The target is a YbaB/EbfC DNA-binding family protein from Micromonosporaceae.

Target sequence: MSDSPEDLLRSFELQAREQAERAQLLSARLERHSATVESGDGAVRVTVDSTGGLAALRFGAAAQRLGYERLAELVLQTSQQAQARLAASMGEVVSDLYGDDSDTARFISQTYTERFPTVEPDEGGERR

Starting nanobody, numbered sequentially along the chain: QVQLVESGGGVVQTGDSLMLSCTVSGHTLSTYDSGWFRQTPRKQREFVAAINRSGSATIYGNSVKGRFTVSRDNAKNMVYLRMNSLKPEDTAVYFCAVGRGFMVFPEIFGPGAYWGQGTQVTVSS

Predicted complex (target, then binder):
């Protein structure tokens, strides 16, 4: 075993650098991570940022034929779908960096899927 | 504004148990994931434990796994760290943190993370 103070310090510095680089890579990927969902008719397109906050909202031509109440419902529904997609894709980012079986990947995946659960359409036509 | 205050630190003997508390004010704790970190004079800030906002998932640093337990009481806006089988190596300033992102990696969380000012734990031989 090494008793040299210089060897111990060098080993600590290398470990600290590797940990910082991994954390910086994860942080950069997660901060830039977003999800975009378009409604089935193309009337609404929503992008959410890495916090799940609304980052972009666009209306397509089909939106012109909707009343304000229906359009508001579609925006909310599309936003929830975008948030659910964000959660799933964040699990993939963490798995790429830490592996599928890591405690870190499991913690983050469970936390985000609870925060942004999959939402069924208003008509309830899908079985999940 | 969100404020976090840690309490429960002190001087204890090797093998003792200690419970730290973190009181969160200014916002409802149930909307945040929570974590504990520690800083020693010789090392960078070390991740200790985290618990998600529902309390359904916990994660621990390797050096404390099996000895420490993180928990939360959302009704009281409190986060806890029970530390069993304490060692001199556990001597540190312990910090509570909350965030809406990845609390396991404090340097990764965006501008939504909040930190307490810390409480000293000293474990004597």
């Amino acid at each position: 075993m090494s008793d040299s103070p210089e060897d111990l310090l060098r080993s600590f510095e290398l470990q600290a650098r590797e940990q910082a680089e991994r954390a910086q890579l994860l942080s950069a990927r997660l901060e830039r991570h977003s999800a975009t969902v378009e409604s089935g008719d193309g009337a609404v397109r929503v992008t959410v940022d890495s916090t799940g906050g609304l980052a972009a909202l666009r209306f397509g031509a089909a939106a012109q034929r909707l009343g304000y109440e229906r359009l508001a419902e579609l925006v909310l529904q599309t936003s929830q779908q975008a948030q659910a997609r964000l959660a799933a894709s964040m699990g993939e980012v963490v798995s790429d960096l830490y592996g599928d079986d890591s405690d870190t990947a499991r913690f983050i995946s469970q936390t985000y899927t609870e925060r942004f659960p999959t939402v069924e359409p208003d008509e309830g036509g899908e079985r999940r | 504004q969100v404020q976090l205050v840690e309490s429960g630190g002190g001087v204890v003997q090797t093998g003792d148990s200690l419970m730290l508390s973190c009181t969160v004010s200014g916002h409802t704790l149930s909307t945040y994931d929570s974590g504990w970190f520690r800083q020693t004079p010789r090392k960078q800030r070390e991740f200790v434990a985290a618990i998600n906002r529902s309390g359904s998932a916990t994660i621990y640093g390797n050096s404390v796994k099996g000895r420490f337990t993180v928990s939360r009481d959302n009704a009281k806006n409190m986060v806890y760290l029970r530390m069993n089988s304490l060692k001199p190596e556990d001597t540190a300033v312990y910090f509570c943190a909350v965030g809406r992102g990845f609390m396991v990696f404090p340097e990764i969380f965006g501008p939504g993370a909040y930190w307490g000012q810390g409480t000293q734990v000293t474990v004597s031989s």

Every structure and every change in binding described here is a prediction, and none has been measured.

What happens in the first round, with Ile51→Tyr and Arg53→Lys in the nanobody's CDR2 and Gly101→Leu in CDR3?

The variant is a poorer predicted binder than the start, and the model cannot place it reliably. Lysine keeps the positive charge that Arg53 holds near the target's Arg115, so any repulsion probably remains. The other changes add bulk where there was little or no contact.

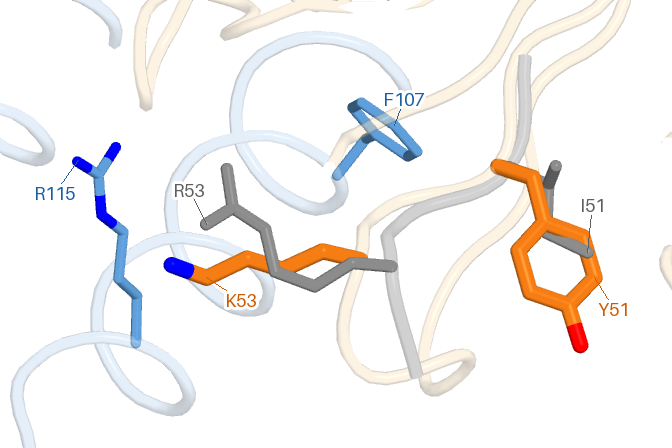
Arg53→Lys and Ile51→Tyr are laid onto the earlier pose near target Phe107 and Arg115, with old side chains gray, new ones orange and target residues blue. In every panel, a dashed line is a polar contact in that particular model; the description keeps to bonds found in a majority of the models.

How does the start respond to Ala57→Ile in CDR2, with Phe105→Ile and Ile108→Leu in CDR3?

Predicted binding is about the same. Ile57 adds the target's Arg106 to alanine's contacts with Phe107 and Gln110. Ile105 leaves the target's Leu26 and Tyr98 for Phe107, while Leu108 moves from Ala23 to Leu26. The binder's Ile59 loses target Thr104, so gains and losses may cancel. The start remains the running best.

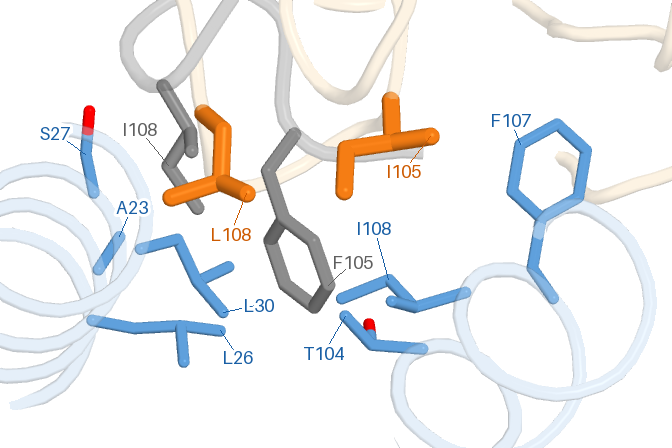
Phe105→Ile and Ile108→Leu are shown with target Ala23, Leu26, Phe107 and Ile108.

What does Pro111→Leu in CDR3 do alone?

It is predicted to diminish binding, and no dependable pose emerges. The proline has no consistent contact with the target, so contacts do not explain this. Its ring may help shape the loop in this design.

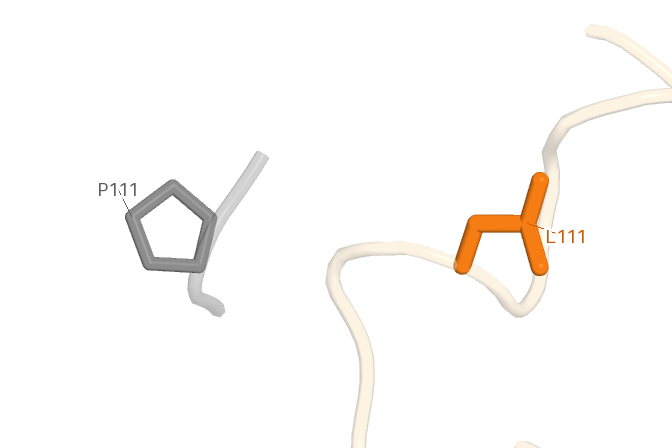
Pro111→Leu is laid onto the earlier pose, with no target residue close enough to draw.

What about Asn52→Arg and Ser56→Trp in CDR2, with Phe102→Leu in CDR3?

This variant is less likely to bind, by the model, and its placement is uncertain. In the start, Asn52 hydrogen-bonds to the target's Thr111, Ser56 does so to Glu114, and Phe102 rests against Leu30, Met90 and Tyr112. Much larger side chains may not fit the two polar sites, and leucine offers less surface than phenylalanine.

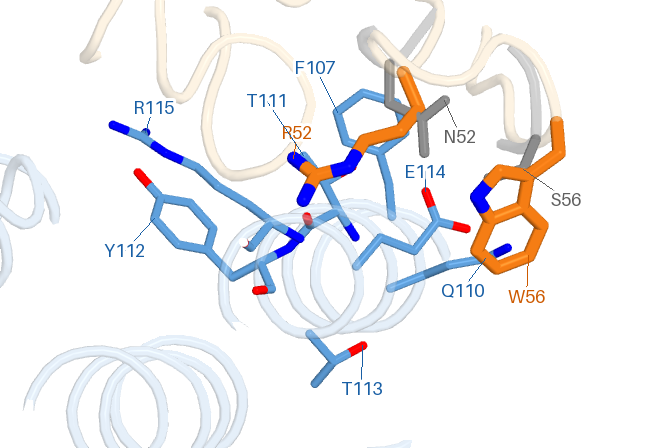
Asn52→Arg and Ser56→Trp are laid onto the earlier pose beside target Phe107, Thr111 and Glu114.

How do Asp33→Asn in CDR1, Arg53→Phe and Ile108→Leu fare together?

The calculation favors them, and this variant becomes the running best. Phe53 lies against the target's Thr111, Glu114 and Arg115, plausibly replacing charge repulsion with packing. Leu108 trades target Ala23 for Leu26, while Asn33 only brushes the surface. As the pose shifts, the backbone of the binder's Thr31 hydrogen-bonds to Arg115, and its Phe102 gains target Phe107 and Thr111. No single change can be given the credit.

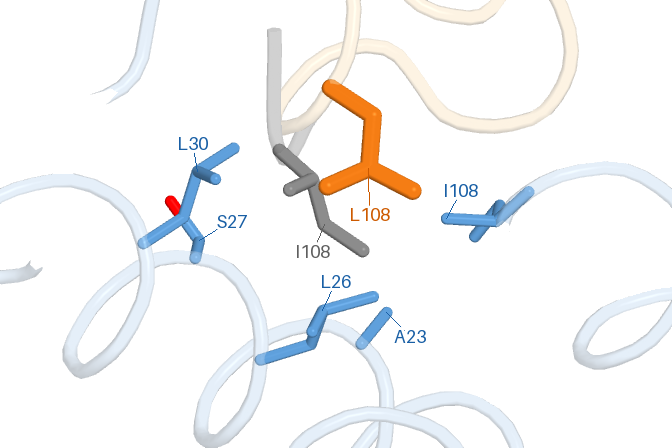
Ile108→Leu is shown with target Ala23, Leu26 and Ser27.

What comes of adding Tyr32→Val in CDR1, Ala57→Ile and Pro111→Leu?

The calculation shows no real preference, so none is carried forward. Val32 gives up a faint contact with the target's Arg115, Ile57 meets the same residues as alanine, and Leu111 grazes Ser27 instead of Thr51. In the shifted pose, the binder's Phe105 and Glu107 gain packing while its Phe102 and Ser56 lose contacts, perhaps an even trade.

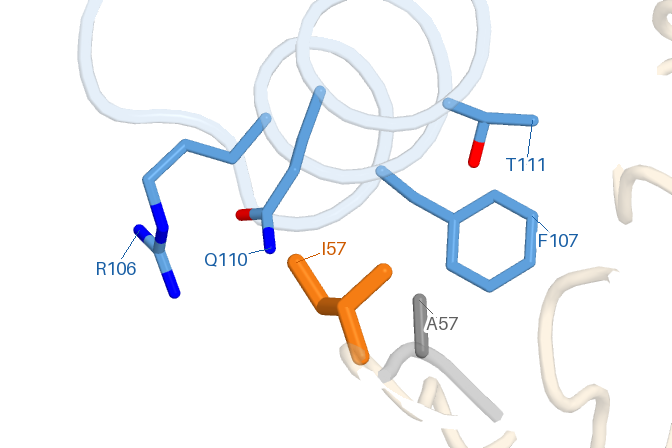
Ala57→Ile is shown with target Arg106, Phe107 and Gln110.

Does Ala57→Ser matter on its own?

Predicted binding is essentially unchanged, and the running best keeps alanine. Serine is similar in size and touches the same target residues, Phe107 and Gln110, with no apparent benefit from its hydroxyl.

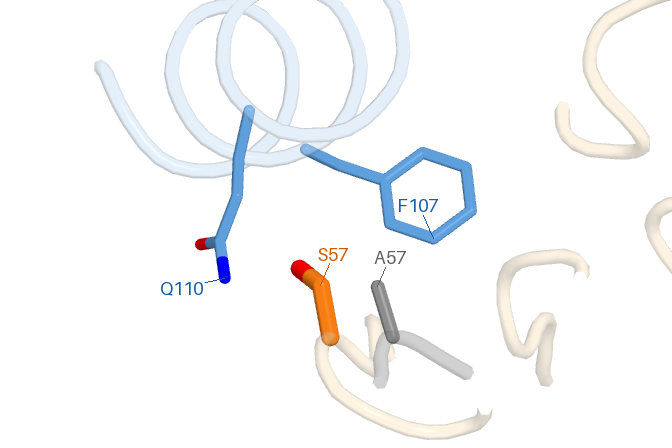
Ala57→Ser is shown with target Phe107 and Gln110.

And if Ala57→Ser comes with Phe53→Ala and, in CDR3, Ala113→Gly?

The result is expected to be a much weaker binder, with no trustworthy pose. Serine was neutral alone, which points toward the other changes. Alanine cannot cover the target's Thr111, Glu114 and Arg115 as Phe53 does, and glycine may loosen CDR3, although Ala113 has no steady contact.

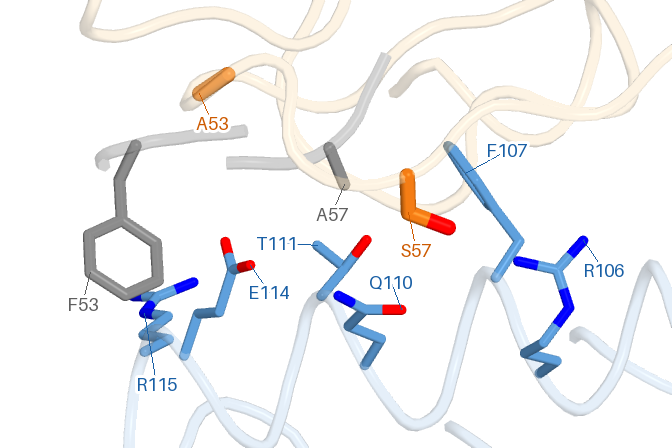
Ala57→Ser and Phe53→Ala are shown with target Phe107, Gln110, Thr111, Glu114 and Arg115.

Where do Asn33→Pro, Phe53→Leu and Phe102→Ile lead?

They are predicted to diminish binding sharply, and the model finds no convincing arrangement. Both rings have broad contacts, with Phe102 touching the target's Phe107, Ile108, Thr111 and Tyr112. Smaller, branched side chains may fill these sites poorly, and proline could also distort CDR1.

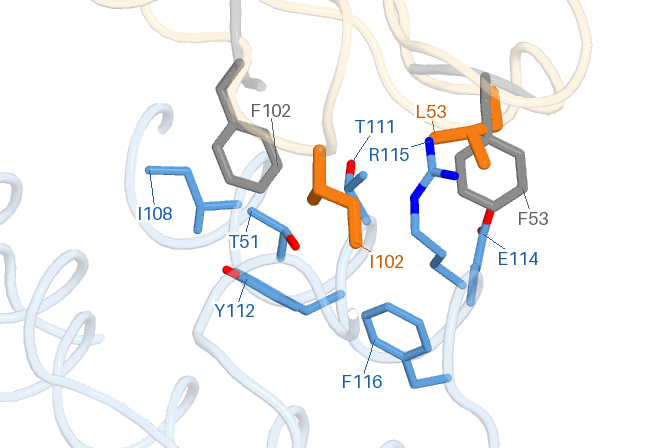
Phe102→Ile and Phe53→Leu are laid onto the earlier pose near target Ile108, Thr111, Tyr112 and Arg115.

What is the effect of Asn52→Phe alone?

It is strongly disfavored by the calculation and leaves the pose unresolved. In the running best, Asn52 sits against the target's Phe107 and hydrogen-bonds to Thr111 and Glu114. A phenyl ring cannot make those bonds and is probably too large, which would also fit the earlier variant carrying arginine here.

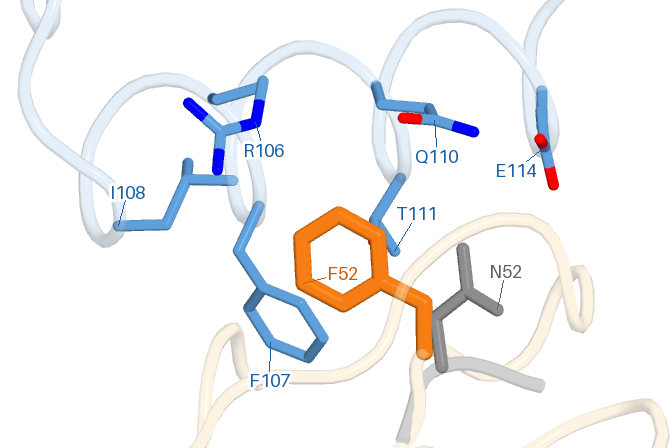
Asn52→Phe is laid onto the earlier pose among target Phe107, Thr111 and Glu114.

How about Ser54→Gly and Ser56→Asp in CDR2, with Pro111→Ser?

By the model, this variant is far less likely to bind, and it has no reliable placement. Both original serines hydrogen-bond to the target's Glu114, and Ser56 also bonds to Gln110. Glycine removes a hydroxyl and aspartate brings negative charge toward the glutamate, either of which could be costly. The loss of proline may contribute too.

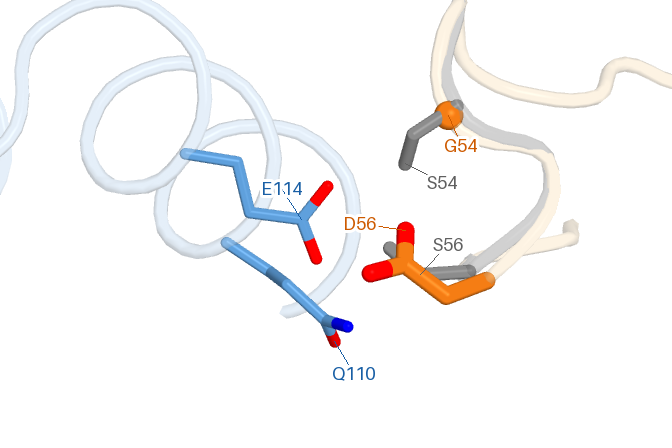
Ser56→Asp and Ser54→Gly are laid onto the earlier pose beside target Gln110 and Glu114.

What do Tyr32→Val, Phe105→Ile and Pro111→Leu do in combination?

They are predicted to boost binding, and all three enter the running best. The pose shifts: Ile105 meets the target's Ser27 and Leu30, where phenylalanine met Gln19 and Ala23, and Leu111 reaches Ala16. Val32 makes no steady contact, while the binder's Val104 gains target Ile108 and Tyr112.

The same changes at 32 and 111 were neutral alongside Ala57→Ile, which suggests that Ile105 helps CDR3 settle against the target's helices. Context evidently matters, since Leu111 alone was disfavored in the start.

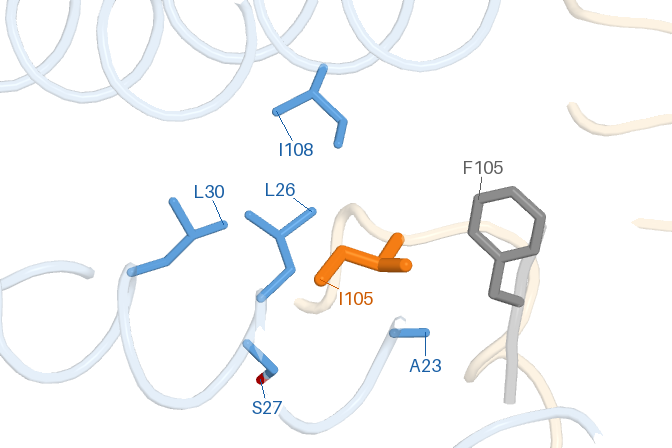
Phe105→Ile is shown near target Ala23, Ser27 and Leu30, with the old binder laid onto the new pose.

What follows from Asn52→Asp, with Glu107→Asn and Phe109→Arg in CDR3?

This is a far poorer predicted binder, without a credible pose. Aspartate keeps the size of Asn52 but cannot donate a hydrogen bond to the target's Thr111, and it puts negative charge near Glu114. The two CDR3 residues touch the target only lightly, though their replacements alter the loop's charge and may share responsibility.

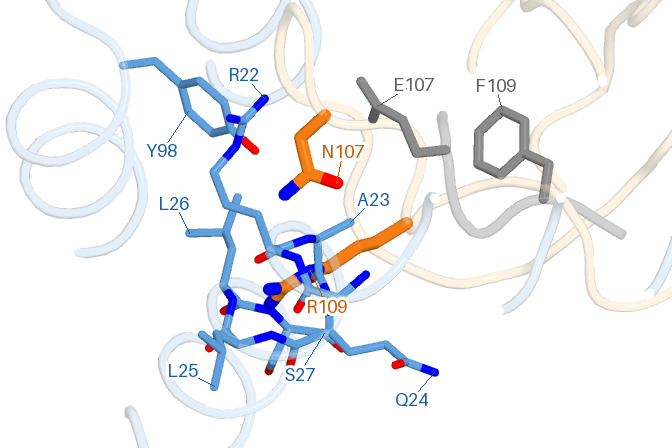
Phe109→Arg and Glu107→Asn are laid onto the earlier pose near target Ala23, Leu26 and Tyr98.

What if Ala57→Ser accompanies the reversions Ile105→Phe and Leu108→Ile?

The variant is expected to be a weaker binder than the running best. Phe105 reaches the target's Leu26, Leu30 and Tyr98, but Ile108 touches Ser27 in place of leucine's Ala20, Ala23 and Gln24. Ser57 loses target Gln110. The binder's Phe102 also slides from Thr111 and Arg115 toward Leu30 and Met90, so the ring's new packing may come at its neighbors' expense.

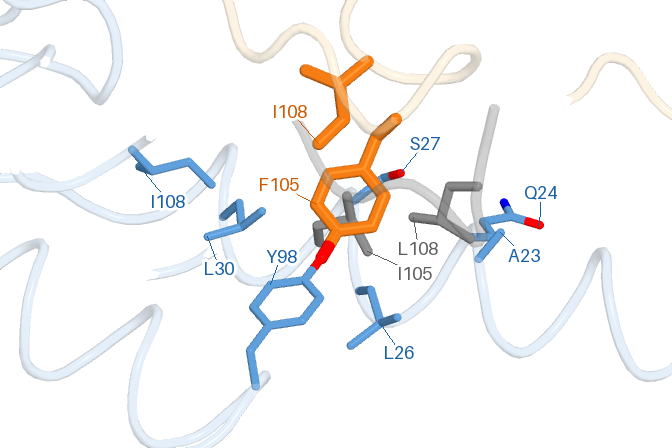
Ile105→Phe and Leu108→Ile are shown with target Ala23, Gln24, Leu26, Ser27, Leu30 and Tyr98.

How does Phe53→Asp fare with Ala57→Ser and Ile105→Phe?

The calculation disfavors the set heavily and cannot settle on a pose. Aspartate might seem a partner for the target's Arg115, but it would also sit near Glu114 and give up the ring's packing. The other two changes appeared in the previous round's milder loss, so Asp53 is a likely contributor.

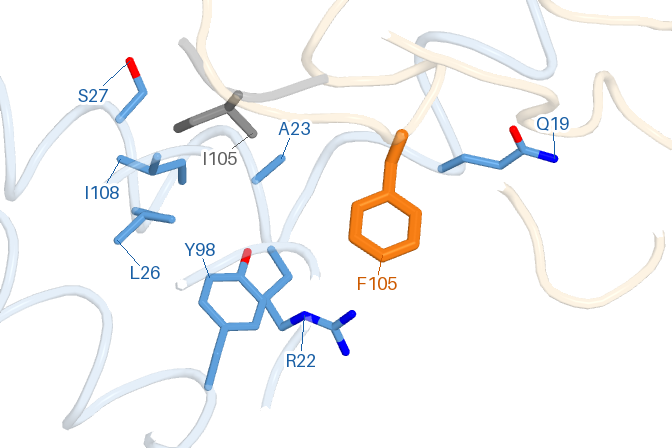
Ile105→Phe is laid onto the earlier pose near target Ala23, Leu26, Ser27 and Tyr98.

What does Ala57→Ile do by itself at this point?

It makes a better predicted binder and joins the running best. Isoleucine keeps the target's Phe107 and Gln110 and extends to Arg106, probably filling space that alanine leaves open. The pose adjusts, bringing the binder's Asn33 onto Phe107 and moving its Phe102 from target Thr111 and Tyr112 to Leu30 and Glu31. Isoleucine here was part of neutral combinations earlier, so its benefit may depend on its surroundings.

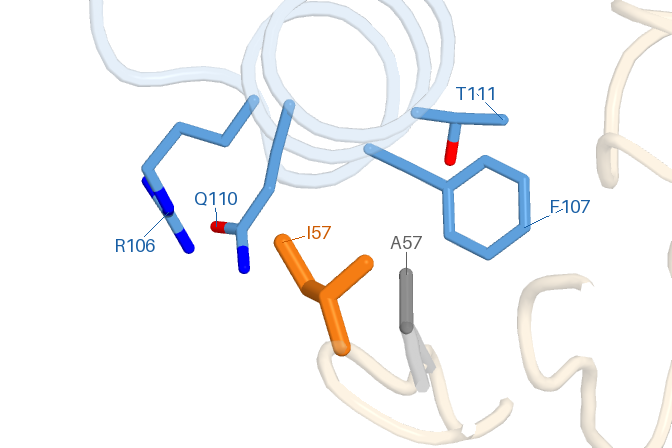
Ala57→Ile is shown with target Arg106, Phe107, Gln110 and Thr111.

What happens with Ile57→Phe, plus Pro106→Ser and Phe109→Leu in CDR3?

Predicted binding is greatly diminished, and the changes are dropped. Phe57 touches the same target residues as isoleucine, Ser106 grazes Ser27 instead of Thr104, and Leu109 moves from Gln19 to Ala23 and Gln24. The binder's Ile105 loses target Thr104, and its Glu107 loses Leu26. Removing proline may reshape CDR3, but the contacts do not clearly account for so large a drop.

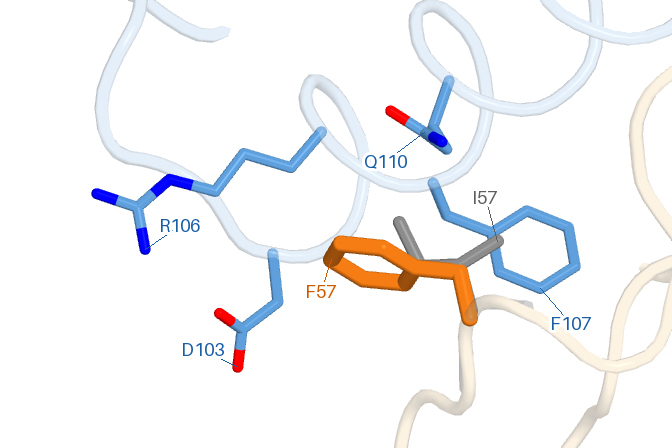
Ile57→Phe is shown near target Arg106, Phe107 and Gln110, with the old binder laid onto the new pose.

Which design comes out best overall?

It carries Tyr32→Val, Asp33→Asn, Arg53→Phe, Ala57→Ile, Phe105→Ile, Ile108→Leu and Pro111→Leu. It is expected to be a much stronger binder than the start, with moderate confidence in the modelled interface.

Its sequence is: QVQLVESGGGVVQTGDSLMLSCTVSGHTLSTVNSGWFRQTPRKQREFVAAINFSGSITIYGNSVKGRFTVSRDNAKNMVYLRMNSLKPEDTAVYFCAVGRGFMVIPELFGLGAYWGQGTQVTVSS

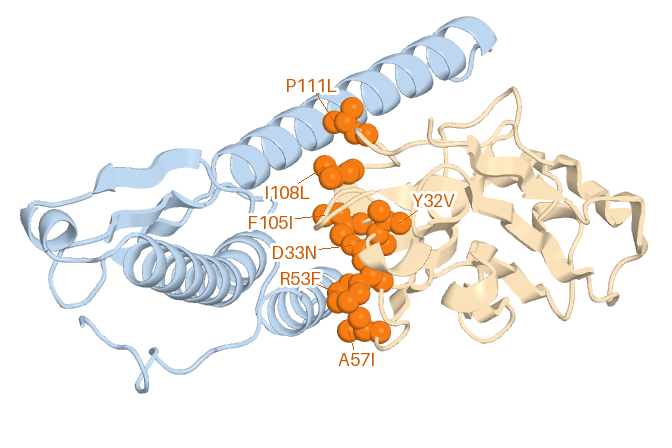
The final complex is shown with the target pale blue, the binder pale orange and side chains that differ from the start as orange spheres.

So what does this target want from a binder?

The predictions favor a CDR2 fitted closely to the target's helix from Asp103 to Arg115. Small, neutral, polar residues at binder positions 52, 54 and 56 supply hydrogen bonds to Gln110, Thr111 and Glu114. An aromatic ring at 53 covers Thr111, Glu114 and Arg115, isoleucines at 57 and 59 pack around Phe107, and framework Lys65 forms a salt bridge with Asp103.

In CDR3, they favor phenylalanine at 102, isoleucine at 105 and leucines at 108 and 111. Together these cover the target's helical surface from Ala23 to Glu31 and around Thr104 to Ile108, although they were tested only within combinations or, for Leu111 alone, with an unfavorable result in the start.

The calculations argue most directly against bulk at binder position 52. With less certainty, since the changes came in groups, they also disfavor charge at 53, acidic residues near the target's Glu114, and the loss of Phe53, Phe102 or Pro106.